# Nanobody substitutions against Clostridial endonuclease III

The target is endonuclease III from Clostridia: MKNKANNIIAVLEEIYPNPKCGLDWGDDPYKLLIMAILSAQCTDARVNLVSKTLFQRFPKAEDMAKAELSEIEREIHSVGLYRSKAKALKDCCARICEVYGGEVPCEMNDLLTLRGVGRKVANLLRGDIFGLGGIVADTHCIRISGRLGFSDGKDPLKTEKALSKLIPLEKQSDFCHRIVLFGREVCISRAPKCKECKLKEYCEYCKL

The starting nanobody, numbered sequentially along its chain: EVQLVESGGGLVQAGGSLRLSCVASGIGYRIKNMAWYRQPPGNERDWVATIRAKGTWYADSVKGRFTVSRDNAKNTLYLQMNSLEPEDTATYYCWDLDEKIWGQGTLVTVSS

In silico complex, binder last:
């Protein structure tokens, strides 16, 4: 199982040598947090577009926390689920200011107290901001790990746990970014392109 | 060519202090967002501390005892380790969060 994982990592590193987070967070932990919350059921392109004016309006967590909810809603109106996301942004930033001294916390349990932050967002932040690693168990990660035979292909937490044991800590964040790219280009949800897949020899799904 | 080279490790008594350095080299390479990891004997690498332009963060096990810092003029990352305990025994590595490169490692041994 670890040998299979190491081979898959090496192939993905060759195909996608410089995977980057699709969110243009400008090396600002506050911005990545906000954009990660907005990205639920929303494209990175849409989030990036909305974020340009959003951060001009609310450059710091304090600004977001103090804002009227309707003002936040107007700024993010074009993002799906904007009413619930606006409340999450305001409440999340209020807690950061009141409990965490205005800084995005690094520990999983602290991150999970923030409205709009589940394990997927928390792992993204821990990996990309702090270098703590973390498996971002999004739909691509769940599907592809299942197809490769690493997980059940269904449960996010089981997927996170299985991959966390197989992928070296320092490679976990980039592995997840690579899997997103791979899932969009090759191992797509419907009719995956198995004939041209460079992971074919390691894949349980292709054998079927 | 980009390289990270740690130094300052060695043998120290419990309760003692050490200061690790991680010197970066390479044309046009400047450290920015950096982390310290450590690998205890026979174990996986563990995160120790992260430094970015707007903050520092520490693992609970070292919080209050270790301080990460950098000197941009010298292109050098530091880890000040105080009140060392035997469980701090490990090879310490610096890690560039953006370029995804490891240093060579420096061994710290804390005797009881």
């Amino acid at each position: 199982m670890k040998n299979k994982a190491n081979n898959i990592i090496a192939v993905l590193e060759e195909i996608y040598p410089n995977p980057k987070c699709g969110l243009d967070w400008g090396d600002d932990p506050y911005k990545l947090l906000i954009m990660a919350i907005l990205s639920a059921q929303c494209t990175d392109a849409r989030v990036n577009l909305v974020s340009k004016t959003l951060f001009q309006r609310f450059p710091k967590a304090e600004d977001m926390a103090k804002a009227e909810l309707s003002e936040i809603e107007r700024e993010i109106h074009s993002v799906g689920l904007y009413r619930s996301k606006a409340k999450a942004l305001k409440d999340c930033c209020a807690r950061i200011c009141e409990v965490y001294g205005g800084e995005v916390p690094c520990e999983m349990n602290d991150l999970l107290t923030l409205r709009g932050v589940g394990r997927k967002v928390a792992n993204l932040l821990r990996g990309d901001i702090f270098g703590l690693g973390g498996i971002v168990a999004d739909t691509h990660c769940i599907r592809i790990s299942g197809r490769l035979g690493f997980s059940d292909g269904k449960d996010p937490l089981k997927t996170e746990k299985a991959l966390s044991k197989l992928i070296p800590l320092e490679k976990q964040s980039d592995f997840c970014h690579r899997i997103v790219l791979f899932g969009r280009e090759v191992c797509i949800s419907r009719a995956p392109k198995c004939k041209e897949c460079k992971l074919k020899e390691y894949c349980e799904y292709c054998k079927l | 060519e980009v390289q990270l080279v740690e130094s300052g490790g060695g043998l120290v008594q419990a309760g003692g202090s050490l200061r690790l350095s991680c010197v970066a080299s390479g044309i046009g390479y400047r450290i920015k967002n950096m982390a310290w990891y450590r690998q205890p004997p026979g174990n996986e690498r563990d995160w120790v501390a992260t430094i970015r332009a707007k903050g520092t963060w520490y693992a609970d096990s070292v919080k209050g005892r270790f301080t990460v810092s950098r000197d941009n003029a010298k292109n050098t990352l530091y880890l000040q380790m105080n009140s060392l305990e035997p469980e701090d025994t490990a090879t310490y590595y610096c890690w560039d969060l953006d370029e995804k490169i490891w240093g060579q490692g420096t061994l710290v041994t804390v005797s009881s």

All structures and binding effects described here are computed predictions rather than measurements, and they may be mistaken.

## 1. Thr50 to Pro

The first design changed Thr50 to Pro in the nanobody's CDR2, where the threonine lay against target Phe130 and hydrogen-bonded to its backbone. Predicted binding improved, and this became the template.

Proline gave up the hydrogen bond but contacted both Phe130 and Leu132 of the target, suggesting that a compact nonpolar ring suits this hydrophobic patch. Nearby, binder Arg52 traded contact with target Trp25 for Pro29 and gained a bond to the Asp27 backbone.

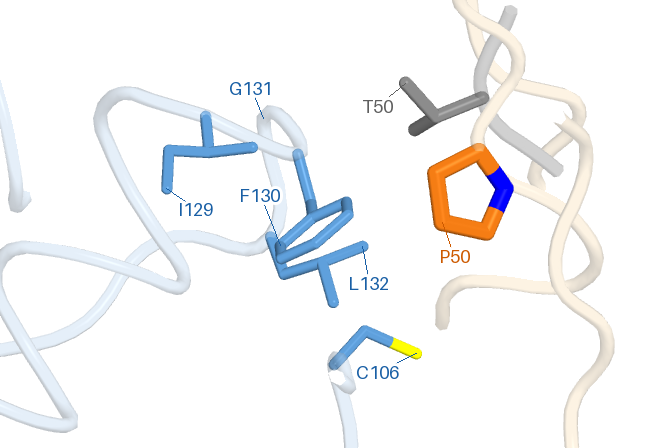
Thr50 to Pro, with the old side chain in gray, the new one in orange, and target residues including Phe130 and Leu132 in blue. In every panel, a dashed line is a polar contact in that particular model; the text follows the consensus of the predictions, so the two can differ.

## 2. Asn33 to Leu, Leu97 to Pro

In CDR1, Asn33, which hydrogen-bonded to target Asp27, became Leu. In CDR3, Leu97, which rested on target Phe130 and Gly131, became Pro. Predicted binding was essentially unchanged, and the template stayed.

Leu33 lost the hydrogen bond but reached Phe130, while Pro97 kept only Gly131. Gains and losses may have cancelled.

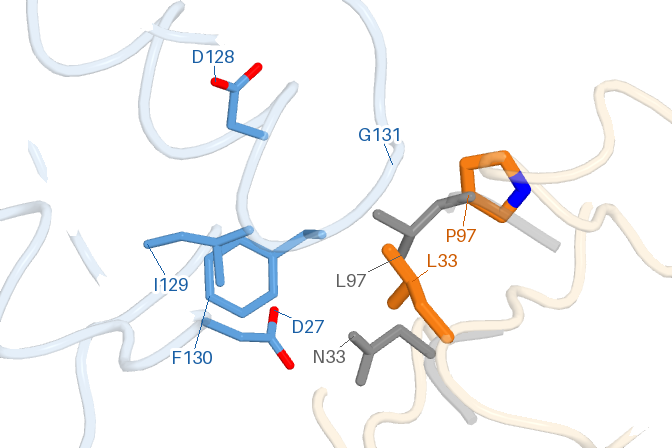
Leu97 to Pro and Asn33 to Leu, near target Asp27, Phe130 and Gly131.

## 3. Lys54 to Asn, Ala59 to Gly, Leu97 to Val

In CDR2, Lys54 and Ala59 only grazed target Glu103 and Glu107, respectively, and became Asn and Gly. Leu97, on target Phe130 and Gly131, became Val. The design ranked higher, so all three substitutions entered the template.

Asn54 hydrogen-bonded to Glu103, Gly59 remained marginal, and Val97 kept both of leucine's contacts. The new bond is a plausible contributor, though the three effects cannot be separated.

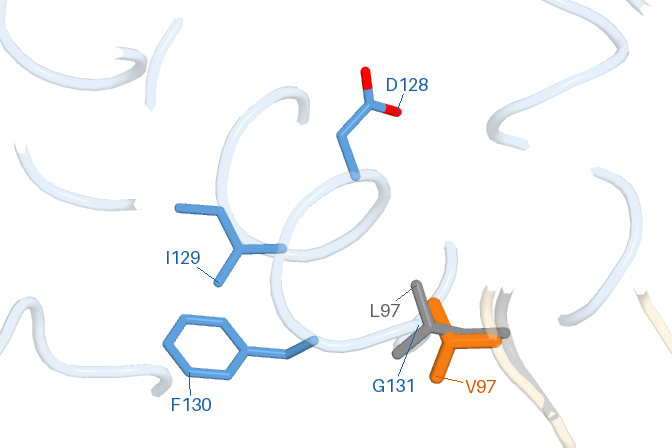
Leu97 to Val, beside target Phe130 and Gly131.

## 4. Lys32 to Met, Asn54 to Tyr, Lys100 to Glu

Lys32 in CDR1 and Lys100 in CDR3 formed salt bridges with target Asp27 and Asp174, respectively, while Asn54 bonded to target Glu103. Changing them to Met32, Glu100 and Tyr54 was expected to reduce affinity sharply.

No reliable binding arrangement emerged. Removing two positive charges that faced acidic residues, and making one of them negative, probably hurt, although the bulky tyrosine may share the blame.

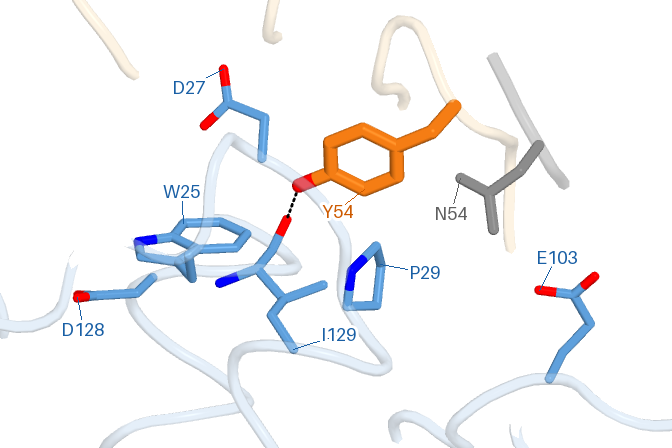
Asn54 to Tyr, with target residues including Asp27 and Glu103.

## 5. Trp57 to Met

Trp57 in CDR2 lay across target Cys106 and Phe130 and hydrogen-bonded to the Val104 backbone. With Met in its place, the design ranked lower.

Methionine made no consistent contact, and although binder Pro50 and Tyr58 picked up Cys106, the Lys32 salt bridge to target Asp27 disappeared. A flexible hydrophobic chain apparently could not replace the broad indole ring and its NH donor.

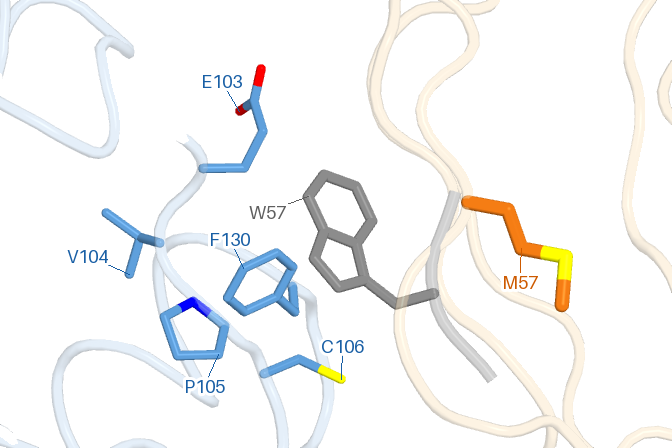
Trp57 to Met, beside target Val104, Cys106 and Phe130.

## 6. Arg52 to Val, Asn54 to Gln, Lys100 to Ile

Arg52 in CDR2 formed a salt bridge with target Asp27, hydrogen-bonded to the backbones of Asp27 and Ile129, and lay against Pro29, Ile129 and Phe130. It became Val, while Asn54, bonded to target Glu103, became Gln, and Lys100, paired with target Asp174, became Ile. Predicted binding was greatly reduced.

The complex could not be modelled with confidence. Neither valine nor isoleucine can form a salt bridge, a likely cost, but no single substitution can be blamed.

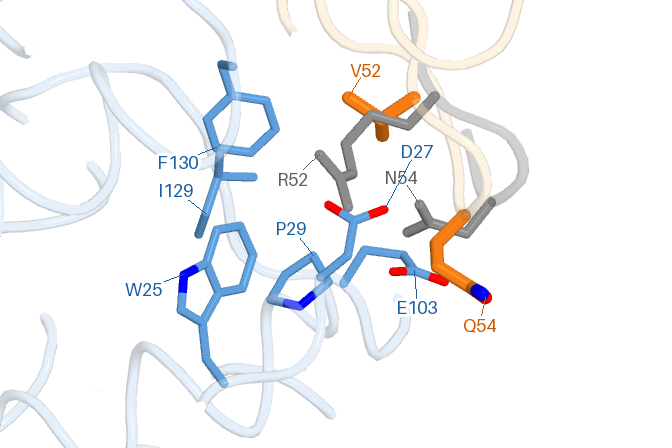
Arg52 to Val and Asn54 to Gln, overlaid on the template's pose near target Asp27, Glu103 and Ile129.

## 7. Arg52 to Gly, Gly59 to Ser, Trp95 to Tyr

This design changed Arg52 to Gly where it spanned target Asp27 and Ile129, Gly59 to Ser at the fringe of target Glu107, and CDR3 Trp95 to Tyr where it met target Glu170. It ranked far below the template.

Neither Gly52 nor Ser59 held a stable contact, and Tyr95 only brushed target Gly131. Binder Asn33 and Trp47 also lost interactions, as though deleting the arginine side chain had loosened the surrounding interface, though the other substitutions may have contributed.

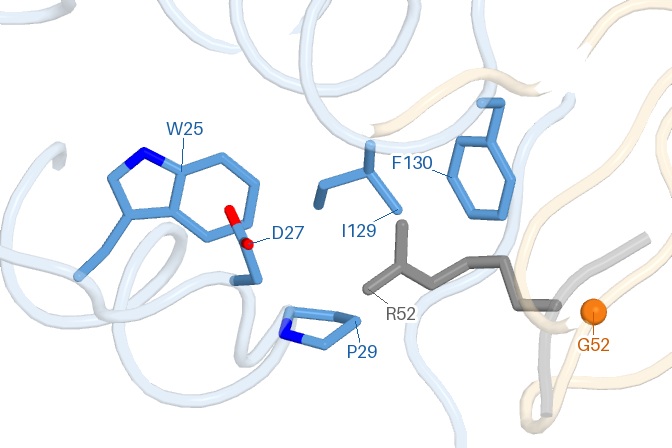
Arg52 to Gly, near target Asp27, Pro29, Ile129 and Phe130.

## 8. Arg52 to Tyr

Here the only substitution was Arg52 to Tyr, at the residue linking target Asp27 with Pro29, Ile129 and Phe130. Predicted binding fell steeply.

Tyrosine kept all three nonpolar contacts but neither the salt bridge nor the backbone hydrogen bonds. Binder Asn33 and Trp57 lost their hydrogen bonds too. Filling the space was evidently insufficient, which points to the charged, hydrogen-donating guanidinium group.

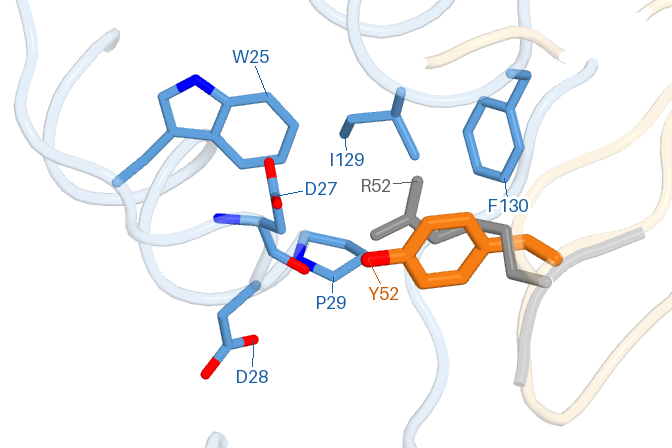
Arg52 to Tyr, among target Asp27, Pro29, Ile129 and Phe130.

## 9. Val97 to Trp

Val97, seated on target Phe130 and Gly131, became Trp. The substitution was expected to reduce affinity substantially.

Tryptophan touched the same two residues, but binder Lys32, Asn33 and Arg52 each lost an interaction with target Asp27. The large ring probably shifted the nanobody enough to disturb that polar cluster.

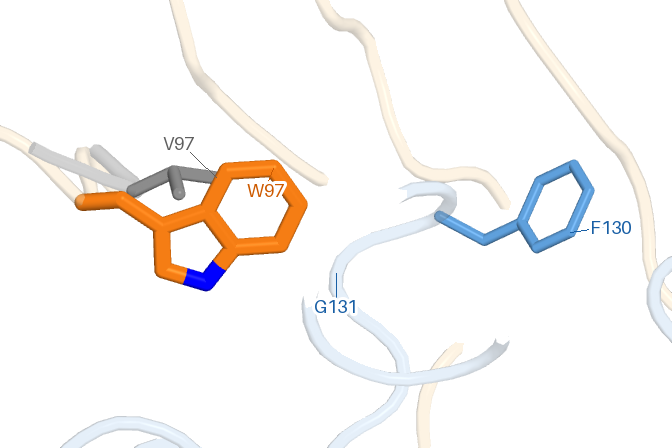
Val97 to Trp beside target Phe130 and Gly131, with the old binder overlaid on the new pose.

## 10. Arg52 to Gln

Glutamine replaced Arg52, the salt-bridge partner of target Asp27 and a donor to the Ile129 backbone. This design ranked much lower.

Gln52 retained only contact with target Phe130, and binder Asn33, Trp47 and Trp57 each lost an interaction. Glutamine can donate hydrogen bonds, but it is neutral and was presumably too short to make arginine's.

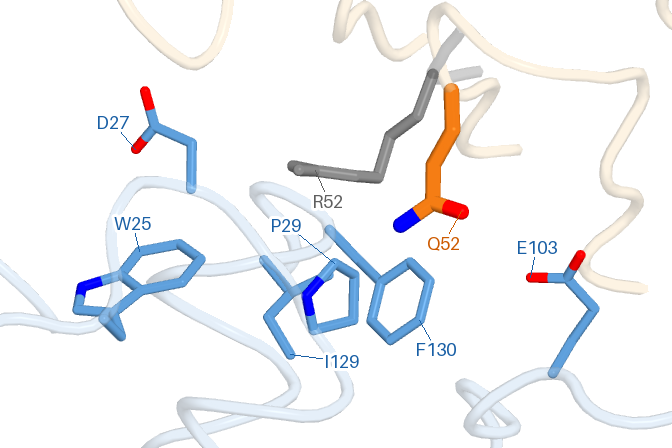
Arg52 to Gln, near target Asp27, Ile129 and Phe130.

## 11. Asn33 to Ser, Arg52 to Tyr

Asn33 and Arg52, which both bonded to target Asp27, became Ser and Tyr. Predicted binding was strongly reduced.

Ser33 scarcely reached target Ile129, Tyr52 met only Phe130, and binder Val97 slipped off Phe130. Neither new residue engaged Asp27, so a smaller neighbor did not appear to help tyrosine stand in for arginine.

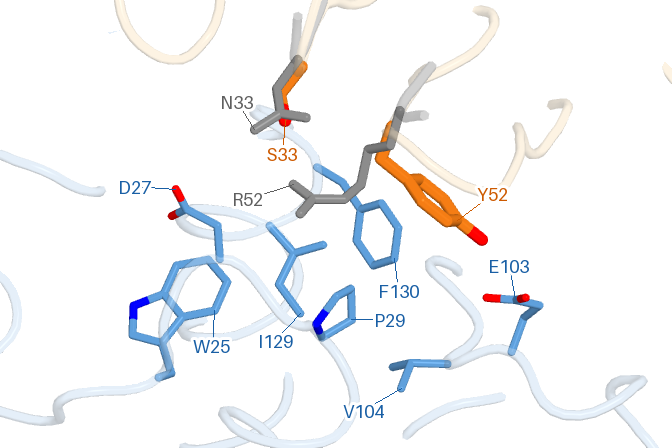
Arg52 to Tyr and Asn33 to Ser, near target Asp27, Ile129 and Phe130.

## 12. Pro50 to Glu, Tyr58 to Phe

Pro50, against target Phe130 and Leu132, became Glu, and CDR2 Tyr58, in slight contact with target Glu107, became Phe. The pair ranked far lower.

No dependable model of the complex resulted. Burying a carboxylate against hydrophobic side chains is costly, making Glu50 a likelier cause than the loss of a peripheral hydroxyl, though neither was tested alone.

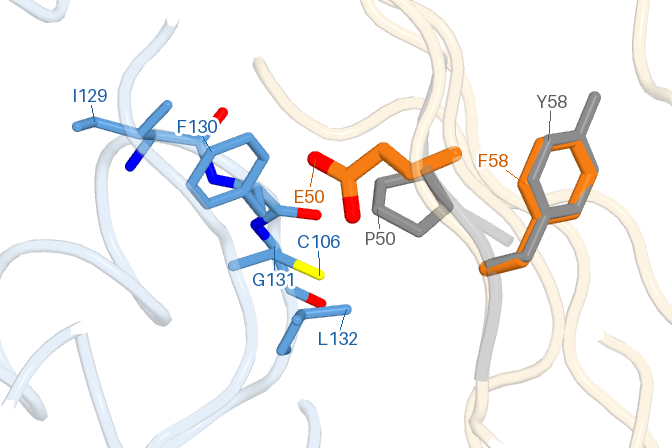
Pro50 to Glu and Tyr58 to Phe, overlaid on the template's pose near target Phe130 and Leu132.

## 13. Ala35 to Val, Val97 to Ile

Ala35 in CDR1, which hardly reached target Phe130, became Val, and Val97, on target Phe130 and Gly131, became Ile. Together they were expected to enhance affinity, and both were carried into the template.

Val35 now lay against Gly131, while Ile97 preserved both contacts. Glycine has no side chain to obstruct an approach, so these modest enlargements may have tightened the fit over its backbone. Their separate contributions are unknown.

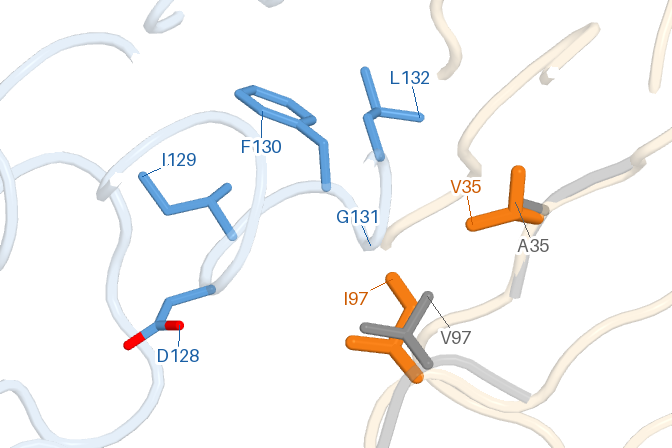
Val97 to Ile and Ala35 to Val, beside target Phe130 and Gly131.

## 14. Arg52 to Trp, Asn54 to Lys, Trp95 to Thr

Arg52, engaged with target Asp27 and Ile129, became Trp. Asn54, bonded to target Glu103, reverted to Lys, and Trp95, now only skimming target Gly131 and Glu170, became Thr. The design ranked far beneath the new template.

Its placement on the target was uncertain. Lys54 had been compatible with a modelled complex at the start, so suspicion falls mainly on the other two substitutions, particularly the loss of arginine.

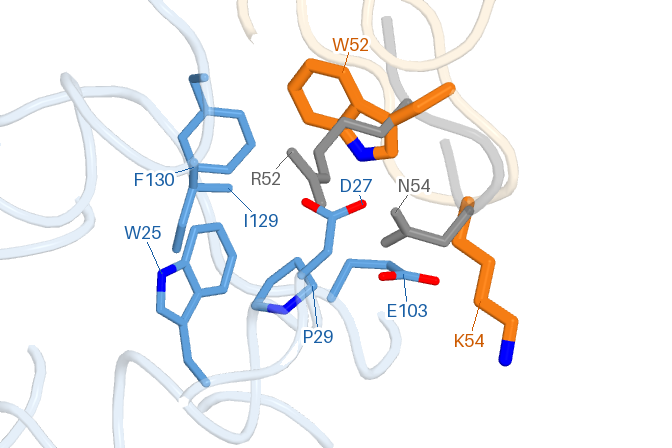
Arg52 to Trp and Asn54 to Lys, overlaid on the template's pose near target Asp27, Glu103 and Ile129.

## 15. Asn33 to Arg, Arg52 to Glu

The two neighbors bonded to target Asp27 were changed, Asn33 to Arg and Arg52 to Glu. Predicted binding was reduced, though less severely than in the earlier replacements of Arg52.

Glu52 contacted only target Phe130, but Arg33 hydrogen-bonded to the backbones of target Asp128 and Ile129. The relocated guanidinium may have recovered part of the old role, without restoring its salt bridge to Asp27.

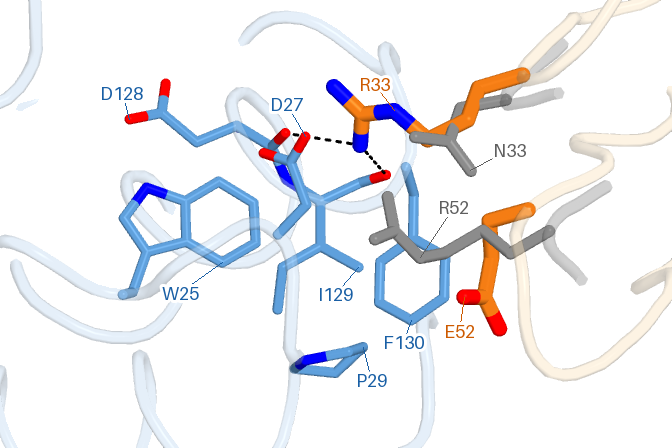
Arg52 to Glu and Asn33 to Arg, near target Asp27, Asp128, Ile129 and Phe130.

## 16. Arg52 to Asp

Arg52, paired with target Asp27 and bonded to the Ile129 backbone, was changed to Asp on its own. A large reduction in affinity was predicted.

No convincing bound arrangement was found. A short carboxylate cannot donate hydrogen bonds to backbone carbonyls and would be expected to repel Asp27.

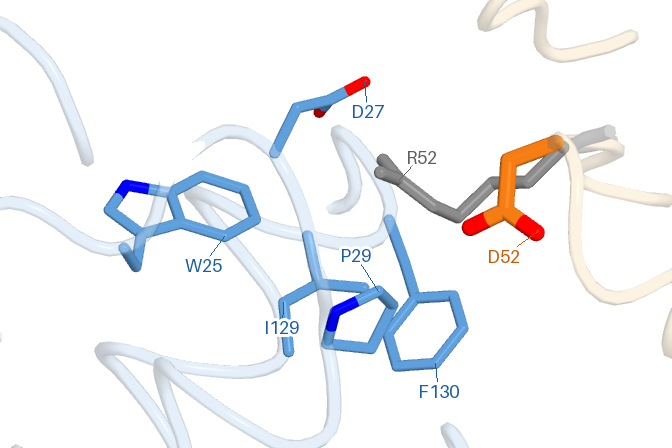
Arg52 to Asp, overlaid on the template's pose near target Asp27, Ile129 and Phe130.

## 17. Lys32 to Asn, Asn33 to Asp, Arg52 to Asn

All three binder residues bonded to target Asp27 were substituted: Lys32 to Asn, Asn33 to Asp and Arg52 to Asn. The design ranked much lower.

The complex again could not be placed reliably. With two positive charges removed and a negative one added, this face probably no longer complemented the target's acidic loop.

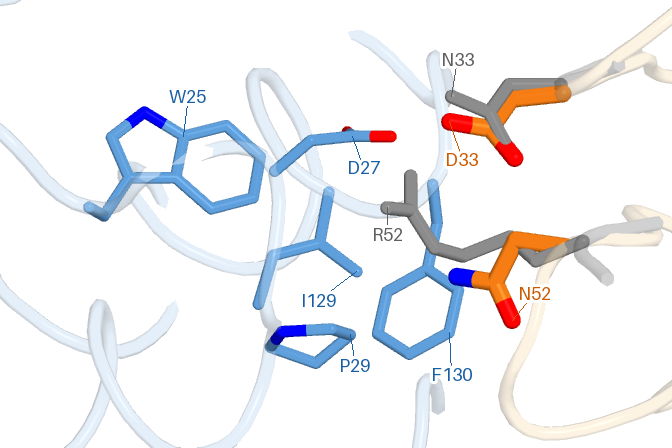
Arg52 to Asn and Asn33 to Asp, overlaid on the template's pose near target Asp27 and Ile129.

## 18. Arg52 to Tyr

Arg52, still linking target Asp27 and Ile129, was changed to Tyr in the template carrying Val35 and Ile97. Predicted binding was greatly reduced.

Tyrosine bonded to the target's Asp27 backbone and touched Pro29 and Ile129, and binder Arg45 gained a salt bridge with target Glu170. These apparently could not offset the loss of arginine's salt bridge, its Ile129 hydrogen bond, and the bond from binder Asn33 to Asp27.

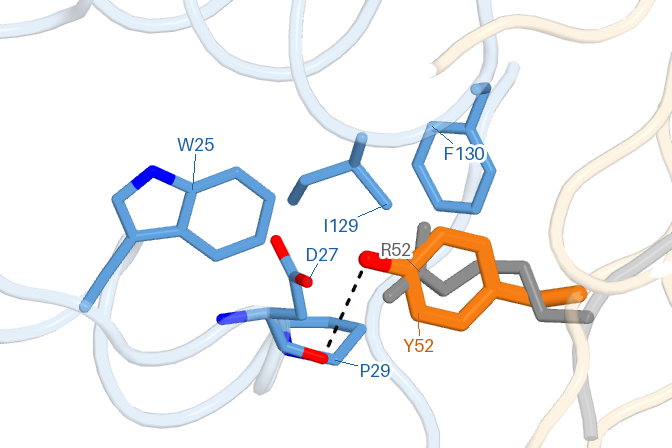
Arg52 to Tyr, beside target Asp27, Pro29 and Ile129.

## What the target wants from a binder

The best design was design 13, which carried Val35, Pro50, Asn54, Gly59 and Ile97. It ranked far higher than the starting nanobody, and its interface was predicted with confidence.

Its sequence: EVQLVESGGGLVQAGGSLRLSCVASGIGYRIKNMVWYRQPPGNERDWVAPIRANGTWYGDSVKGRFTVSRDNAKNTLYLQMNSLEPEDTATYYCWDIDEKIWGQGTLVTVSS

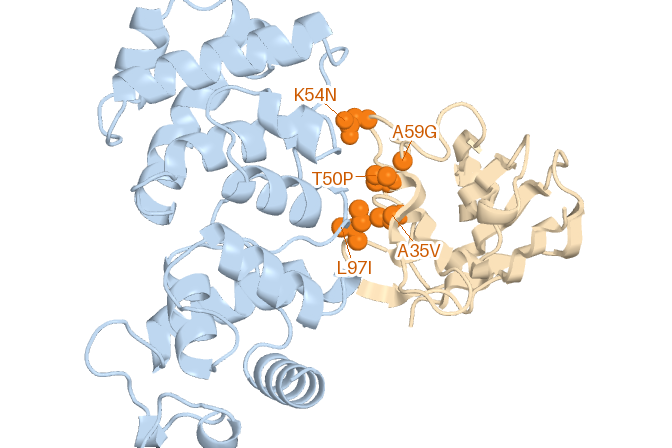
The whole final complex, with the target in pale blue, the binder in pale orange, and side chains that differ from the start as orange spheres.

The predictions favor arginine at binder position 52 above all, apparently because it combines a charge for target Asp27, donors for backbone carbonyls, and enough length to lie along Pro29, Ile129 and Phe130. Every design that replaced it ranked lower, although lysine was not tried. Binder Lys32 and Asn33 also engaged Asp27, with Asn33 seemingly the more replaceable.

Over target Phe130, Gly131 and Leu132, the predictions favor compact nonpolar side chains: Pro50, Val35, and Val or Ile at 97. They also favor the broad ring of Trp57 across target Cys106 and Phe130. Binder Asn54 bonded to target Glu103 and Lys100 paired with target Asp174, though neither was tested alone. The framework's Tyr37, Trp47 and Trp102 added contacts but were never varied.

The predictions argue against acidic residues facing target Asp27 or the hydrophobic patch, against stripping the positive charges that meet the target's aspartates, and against tryptophan's bulk at binder position 97.